Side-chain swaps in a minibinder for archaeal adenosylmethionine decarboxylase

The target is adenosylmethionine decarboxylase from Archaea: MNGQHFILDAVCGTEERAKLDDEKLMQKVLSELPDVIKMNKLAAPFIVRGAEHNPGLTGVAIIETSNIVLHTFTETGKFSLDIFSVRQIDEEKVLEYMREKFNFKILRRNMFERL

The starting minibinder, which is the first reference: HRPTPAEMSDPDFRRRASPEFFELTQRVFREGMTGTPEEFDAGIQEMIDHLQQGMGMVLTPADQERFAAIMREALAERKAKAAAAQ

Modelled complex:
């Protein structure tokens, strides 16, 4: 299967920690990202809260041509965004969108091609 | 077992989990278009297993039922769109 796999790992300041635990914000992000990358949703986003020893949220967006996974880690202020798609991913639009929602430093940013 | 933060930072781990889930999702929905509800429910269970083992989610029985409901609604909408296009 051909495709692209975008990974963004980031860390936020303490002022952003409440956003990383905000289920409504994660629902909004996972609902809007498919539009940002011009792909059609297959299902509503699915979000769960992490266990006590690893607090934060995990959400999955299931899309006709891709999936998006977003993990937040409230104790460290980190988030991990993972987009796999059989279509090209507009990386700059994804970053622009995430900057509108969160104030963060990039720890890792990779675009992998899958053949 | 559930991926640790260190495993989530591992590019090899990350490169497997999302593509595997995508392939599974595509197969489950493709087969669901013409299969029985019981066959689709079995596919949903495969997806739940991957969410827990491959993506580090901890799913209560209520979480699992909520996920299944979302998948059933998504399949129903997909079937309705296909029928409308004929």
């Amino acid at each position: 299967m051909n495709g692209q796999h975008f990974i963004l790992d980031a860390v936020c300041g303490t002022e952003e920690r409440a956003k990383l635990d905000d289920e409504k914000l994660m629902q909004k992000v996972l609902s809007e990202l498919p539009d940002v990358i011009k792909m059609n949703k297959l299902a509503a986003p699915f979000i769960v809260r992490g266990a006590e020893h690893n607090p934060g949220l995990t959400g999955v967006a299931i899309i006709e041509t891709s999936n998006i996974v977003l993990h937040t880690f409230t104790e460290t202020g980190k988030f991990s965004l993972d987009i796999f798609s059989v279509r090209q991913i507009d990386e700059e639009k994804v970053l622009e969108y995430m900057r509108e929602k969160f104030n963060f430093k990039i720890l890792r940013r990779n675009m992998f091609e899958r053949l | 077992h559930r991926p640790t933060p260190a495993e989530m930072s591992d590019p090899d781990f990350r490169r497997r989990a999302s593509p595997e889930f995508f392939e599974l999702t595509q197969r489950v929905f493709r087969e669901g278009m013409t299969g029985t509800p019981e066959e689709f429910d079995a596919g949903i269970q495969e997806m739940i297993d991957h969410l827990q083992q491959g993506m580090g989610m901890v799913l209560t029985p209520a979480d699992q039922e909520r996920f299944a409901a979302i998948m059933r609604e998504a399949l129903a909408e997909r079937k309705a769109k296909a029928a409308a296009a004929q």

All structures and binding outcomes here are computed predictions, not laboratory measurements.

When introduced into this binder, F22I+V58L is predicted to impair binding. Ile22 keeps most of the target neighbors of Phe22 but trades Val86 for Asn67, while Leu58 loses the valine's faint contact with target Val48 and Ala51. A branched side chain may fill the site at position 22 less well than a ring, though the two swaps cannot be separated.

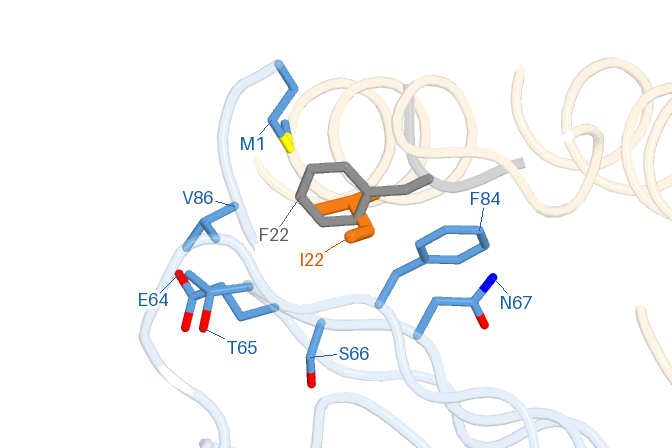
F22I beside target Thr65, Phe84 and Val86, with the old side chain gray, the new one orange and the target's residues blue. Throughout, dashed lines are the polar contacts of just the one model drawn; only those that persist from model to model count as bonds in the text.

With F29M+R66L+A74I applied, predicted binding is greatly reduced. Met29 lets go of target Leu42, which the larger Ile74 now touches. Leu66 still lies against target Phe46 but lacks the arginine's hydrogen bond to the Ile47 backbone. Binder Phe21, Gln26 and Ile70 also lose contacts, suggesting a disturbance that spreads along both helices.

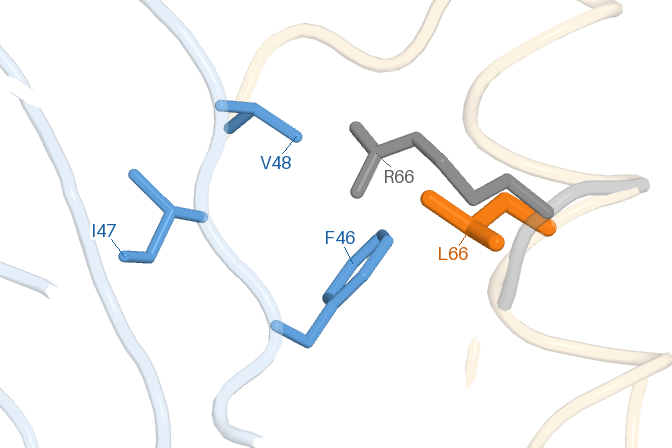
R66L beside target Phe46, Ile47 and Val48.

R15N+F21H+R66F is expected to render the binder far less potent. Asn15 leaves target Phe112 and hydrogen-bonds to His5. His21 keeps target Ile62 but loses Asn67, and Phe66 retains only the packing against target Phe46. The more polar histidine may be a poor substitute for phenylalanine beside an isoleucine.

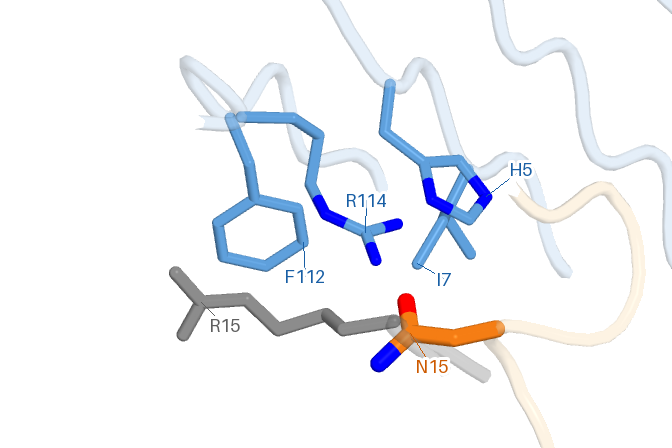
R15N beside target His5, Ile7 and Phe112.

Modelled binding after P19F+R78W is about the same. Phe19 stays on target Phe84 while exchanging His5 and Arg114 for Met1. Trp78 rests on target Leu42, as the arginine does, and adds a hydrogen bond to its backbone. The two added aromatic side chains bring no net benefit, and the starting design remains the reference.

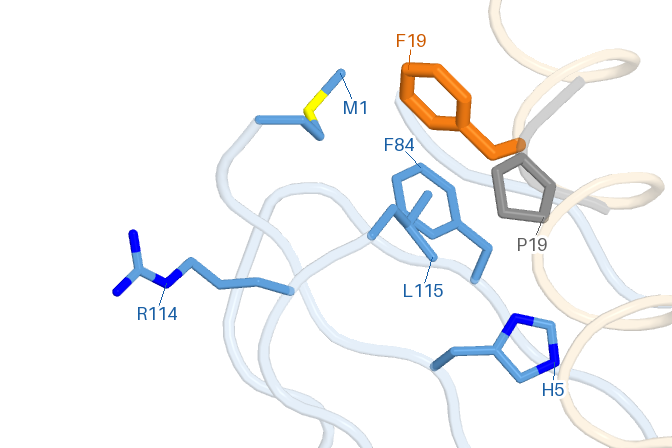
P19F beside target Met1, His5, Phe84 and Arg114.

The computed result for F67M+A74V is much weaker binding. Binder Phe67 bridges target Phe46 and Ile62, whereas Met67 reaches only Phe46. Position 74 moves from target Ala43 to Leu42, and binder Phe29 and Leu51 lose their packing. The broad, rigid ring at 67 may organize this hydrophobic patch, and valine may crowd a site that suits alanine.

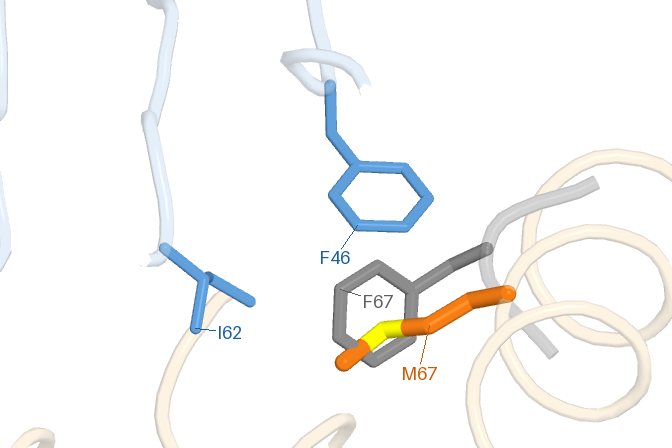
F67M beside target Phe46 and Ile62.

If the binder takes on R2V+S18D, its engagement with the target is expected to be preserved. Val2 drops the contact with target Asn54. Asp18 keeps the backbone hydrogen bond to target Asn67 but loses the serine's bond to Asp82, as befits two acidic side chains. New packing by binder Ala17 and Thr25 may compensate. Neither swap is kept.

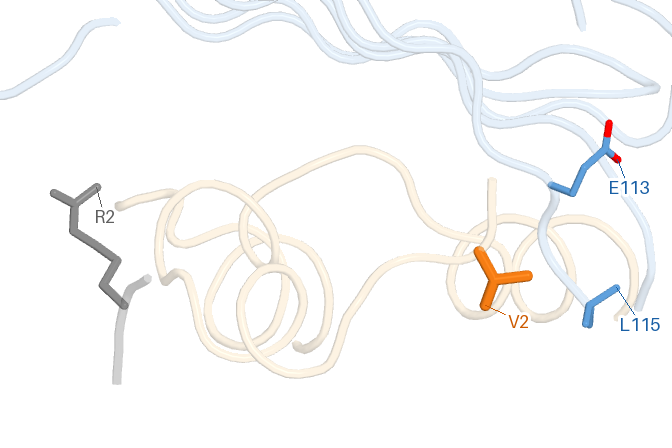
R2V with target Glu113 and Leu115, the old binder overlaid on the new pose.

Introducing F21W+Q26R+L51P severely impairs predicted binding. Trp21 loses target Ile62, Arg26 gives up the glutamine's hydrogen bond to the backbone of target Glu64, and Pro51 comes away from target Phe46. The whole binder shifts position. Proline lacks the backbone hydrogen that a helix needs, so distortion at 51 is one plausible cause.

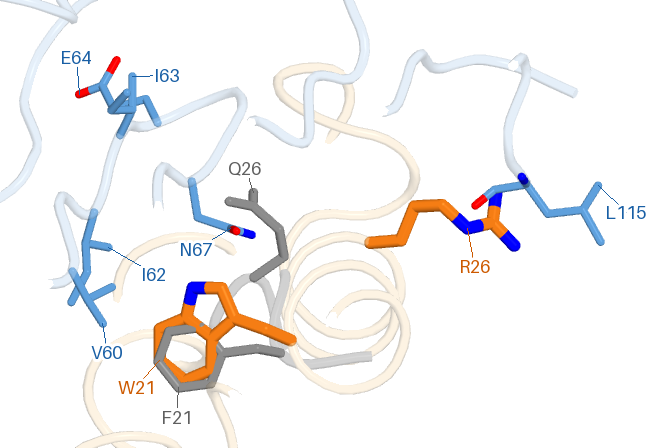
F21W+Q26R beside target Ile62, Glu64 and Asn67.

With P19L+F67W+I70F in place, modelled binding is reduced. Leu19 keeps only target Phe84, and Trp67 holds target Phe46 but turns from Ile62 to Val60. Phe70 spreads across target Ala43 through Phe46 and reaches Ile62. Wider contact need not mean a better fit, since two enlarged side chains may compete for the same space.

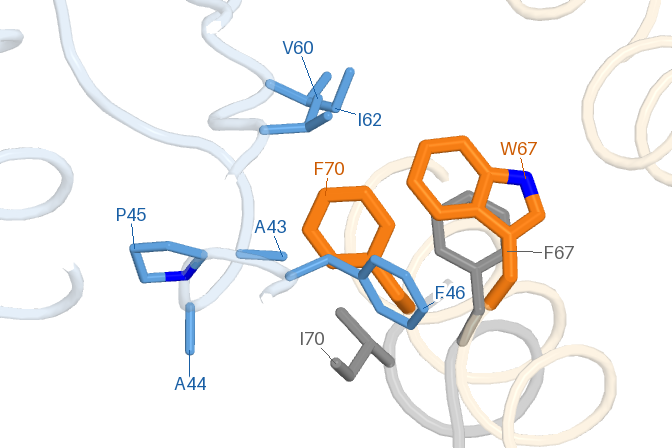
F67W+I70F beside target Ala44, Phe46, Val60 and Ile62.

E23K+L59P+I70E leaves the binder about as potent in the prediction. Lys23 touches target Met1 just as the glutamate does. Pro59 only grazes target Phe46 and Val48, and Glu70 replaces the isoleucine's packing with a light touch on target Ala44 and Pro45. Fresh packing by binder Thr25 and Met71 may offset these losses. The reference stands.

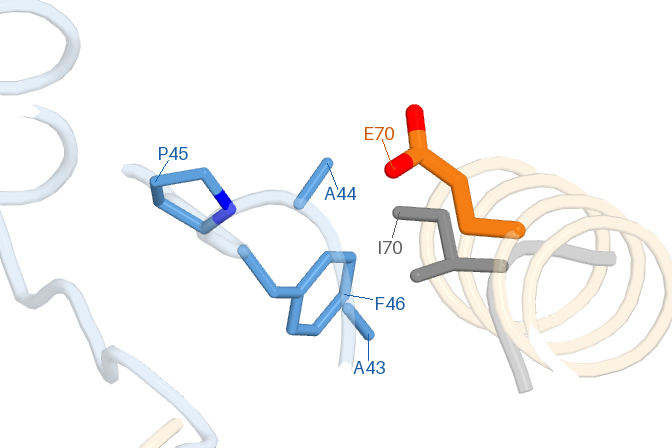
I70E beside target Ala44, Pro45 and Phe46.

Binding after F21L+L59F+I70P is predicted to be weaker. Leu21 no longer reaches target Ile62, and Phe59 keeps target Phe46 but loses Val48. Pro70 gives up target Ala44 and Phe46. It may also bend its helix, which would explain why binder Ala74, one turn along, leaves target Ala43.

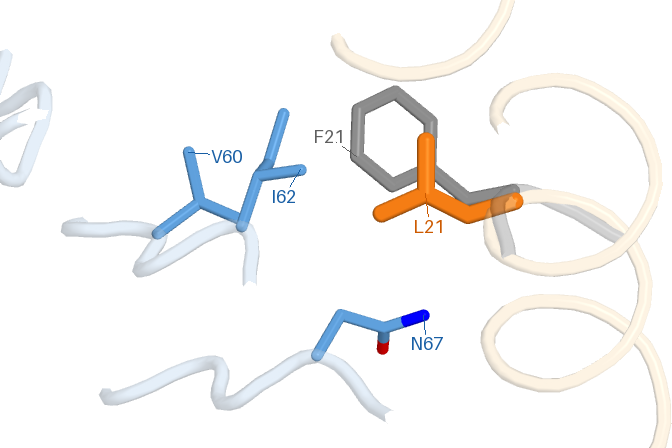
F21L beside target Val60, Ile62 and Asn67.

For S18N+F22H, computed binding is essentially unaltered. Asn18 loses the serine's bond to target Asp82 but gains one to Asn67 and packs against His5 and Phe84. His22 covers less than the phenylalanine, losing target Ser66 and Val86. A gain and a loss may cancel here, and neither swap is carried forward.

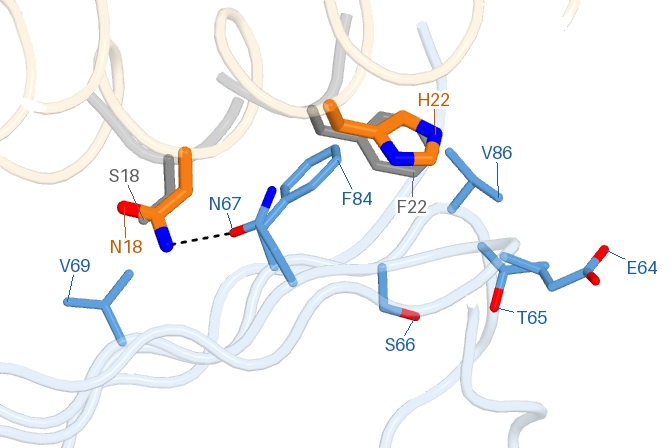
S18N+F22H beside target Thr65, Asn67, Phe84 and Val86.

If the binder takes on F22Y+M55L+R66I, its predicted engagement is enhanced. Tyr22 loses target Met1 but keeps a ring against Thr65, Ser66, Phe84 and Val86. Leu55 stays on target Val69 and adds a backbone hydrogen bond to His71. Ile66 packs against target Phe46 without the arginine's bond to Ile47, so that bond appears dispensable. No single swap can take the credit, and all three enter the new reference.

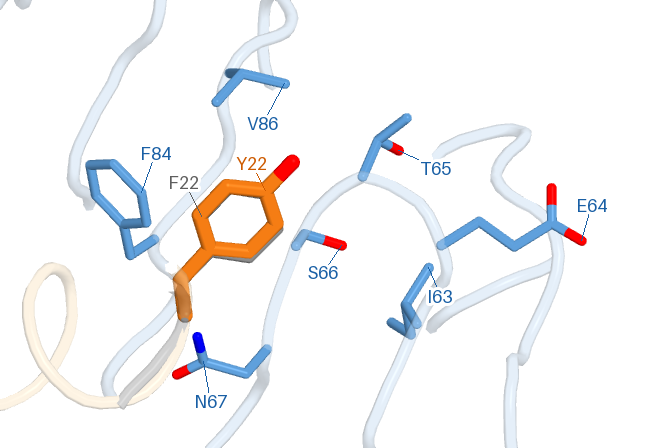
F22Y beside target Thr65, Ser66, Phe84 and Val86.

When introduced into this reference, M8S+S18R+M71L has little effect on predicted binding. Arg18 turns the serine's hydrogen bond with target Asp82 into a salt bridge and lies along His5, Val69 and Phe84. However, Ser8 loses target His71, and Leu71 only brushes target Ile62. Removing the methionines may mask a gain at 18. The design is set aside.

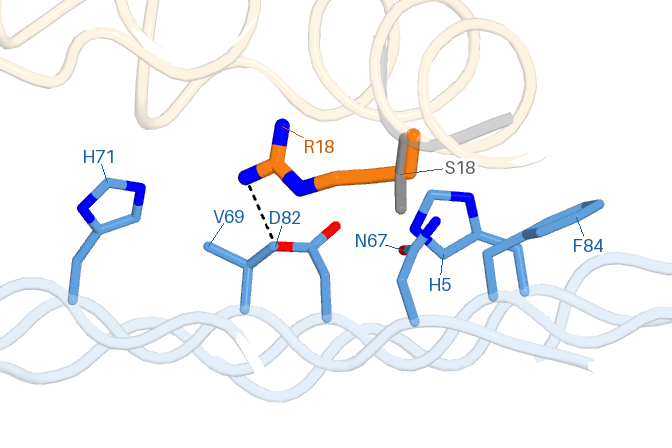
S18R beside target His5, Val69, Asp82 and Phe84.

With S18K+P19S applied, modelled binding is enhanced. Lys18 forms a salt bridge with target Asp82, keeps the backbone bond to Asn67, and packs against His5, Asn67, Val69 and Phe84. Ser19 retains target Phe84 but loses His5. Lysine plausibly suits this site because its carbon chain covers the strands while its charged tip meets the acid, though the serine may also contribute. Both swaps join the reference.

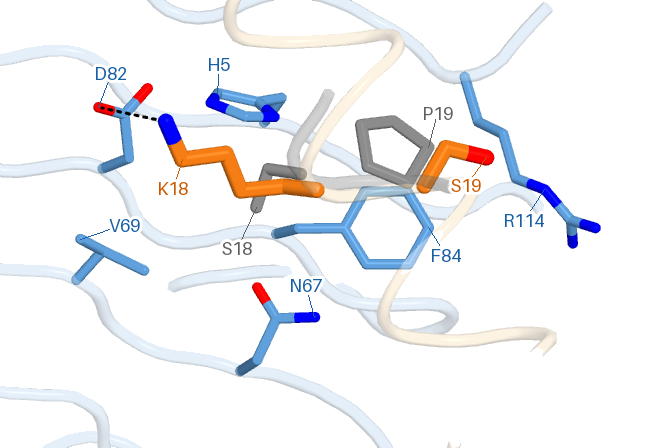
S18K+P19S beside target His5, Asn67, Asp82 and Phe84.

M57L+I70V+R78F is predicted to make the binder far less potent. Binder Met57 spans target Phe46, Val48, Thr58 and Val60, whereas Leu57 touches only Thr58. Val70 merely skims the isoleucine's site, and although Phe78 settles against target Leu42 and Glu64, the binder shifts as a whole. The long, unbranched methionine may fit where leucine cannot.

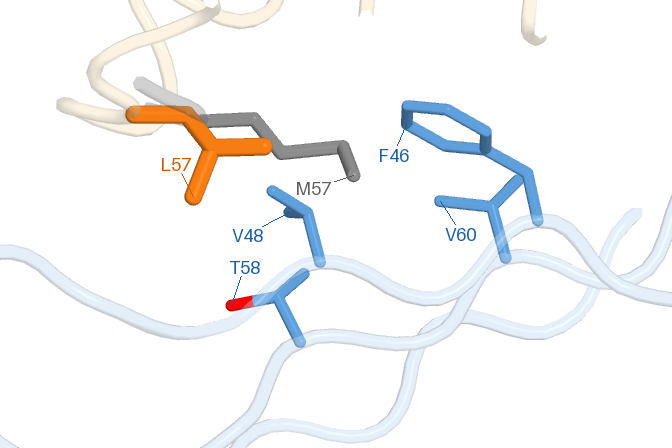
M57L beside target Phe46, Val48, Thr58 and Val60.

Expected binding after T25V+F29Y+I70L is much the same. Val25 remains as marginal to the interface as the threonine, Tyr29 keeps a ring on target Leu42, and Leu70 holds target Phe46 while losing Ala44. These conservative swaps preserve most of the packing and are not adopted.

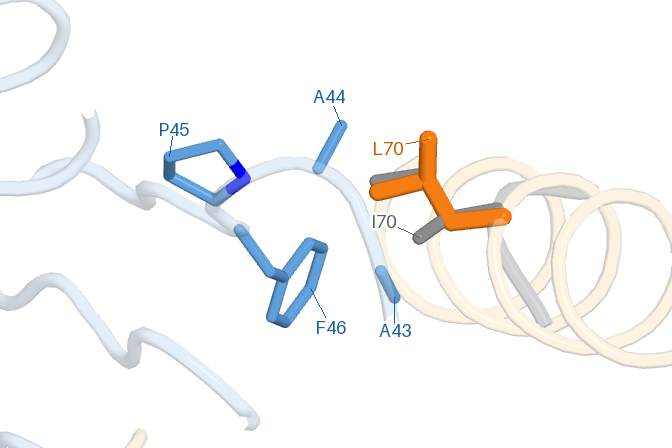
I70L beside target Ala44, Pro45 and Phe46.

The computation for V58A+I70P gives much weaker binding. Ala58 loses only glancing contacts, while Pro70 keeps target Ala44 but leaves Phe46. Binder Leu51 and Met57 also come off that target ring. Since a design with Glu70 tolerates looser packing, proline's effect on the helix is a likelier cause than the missing isoleucine, though the loop swap may matter too.

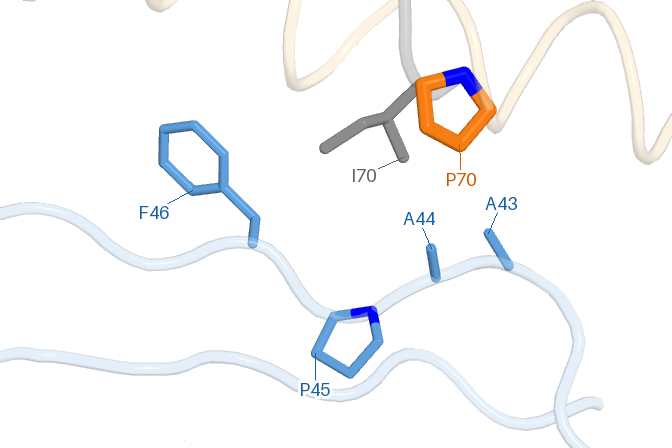
I70P beside target Ala43, Ala44 and Phe46.

If the binder takes on Y22W+M57K+F67W, its engagement is predicted to be badly impaired. Both tryptophans keep the target partners of the rings they replace. Lys57 hydrogen-bonds to target Thr58 but abandons the methionine's packing against Phe46, Val48 and Val60. A charge in this hydrophobic site is the clearest suspect, although the added bulk cannot be excluded.

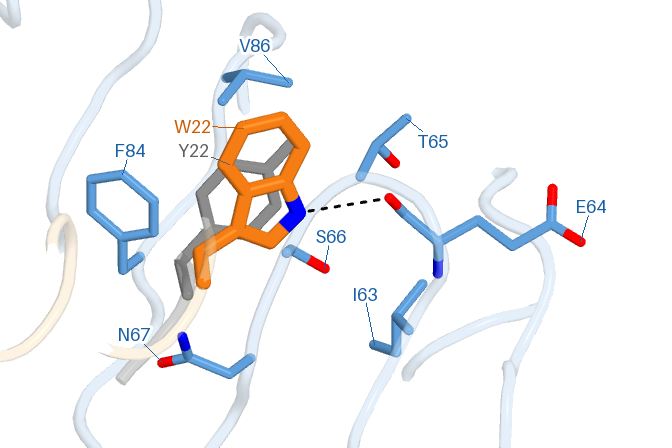
Y22W beside target Thr65, Ser66, Phe84 and Val86.

The best design overall carries S18K+P19S+F22Y+M55L+R66I and is predicted to bind far better than the start: HRPTPAEMSDPDFRRRAKSEFYELTQRVFREGMTGTPEEFDAGIQEMIDHLQQGLGMVLTPADQEIFAAIMREALAERKAKAAAAQ

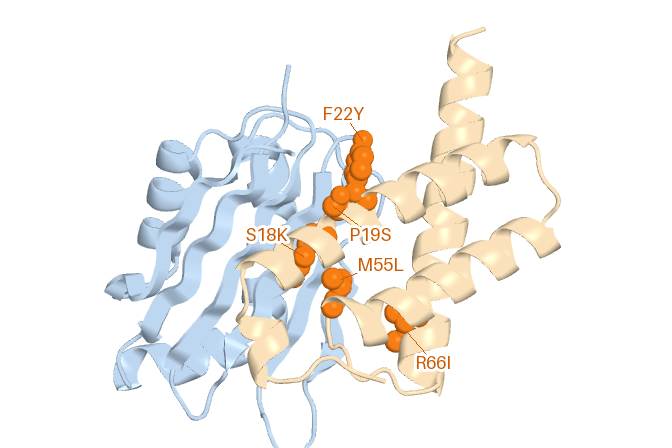
The final complex, with the target pale blue, the binder pale orange and side chains that differ from the start as orange spheres.

The predictions favor a binder that covers the target's hydrophobic patch of Phe46, Val48, Val60 and Ile62 with closely fitting side chains. Binder Phe21, Met57 and Phe67 appear central, supported by Leu51 and Ile66. Every design that replaces one of those central residues fares worse, though always alongside other swaps. At the patch's edge, the favored designs keep a ring at binder position 29 against target Leu42 and a small alanine at 74.

On the neighboring strands, the predictions favor a long, positive side chain at binder position 18 reaching target Asp82, best seen as lysine paired with Ser19. Binder Arg14 adds salt bridges to target Asp9 and Asp82, and Tyr22 lays a ring against target Phe84 and Val86. Binder positions 2, 23 and 25 seem more forgiving. The changes to avoid are proline at helical positions 51 and 70, a charged or branched residue at 57, and replacement of the phenylalanines at 21 and 67, even with a larger ring.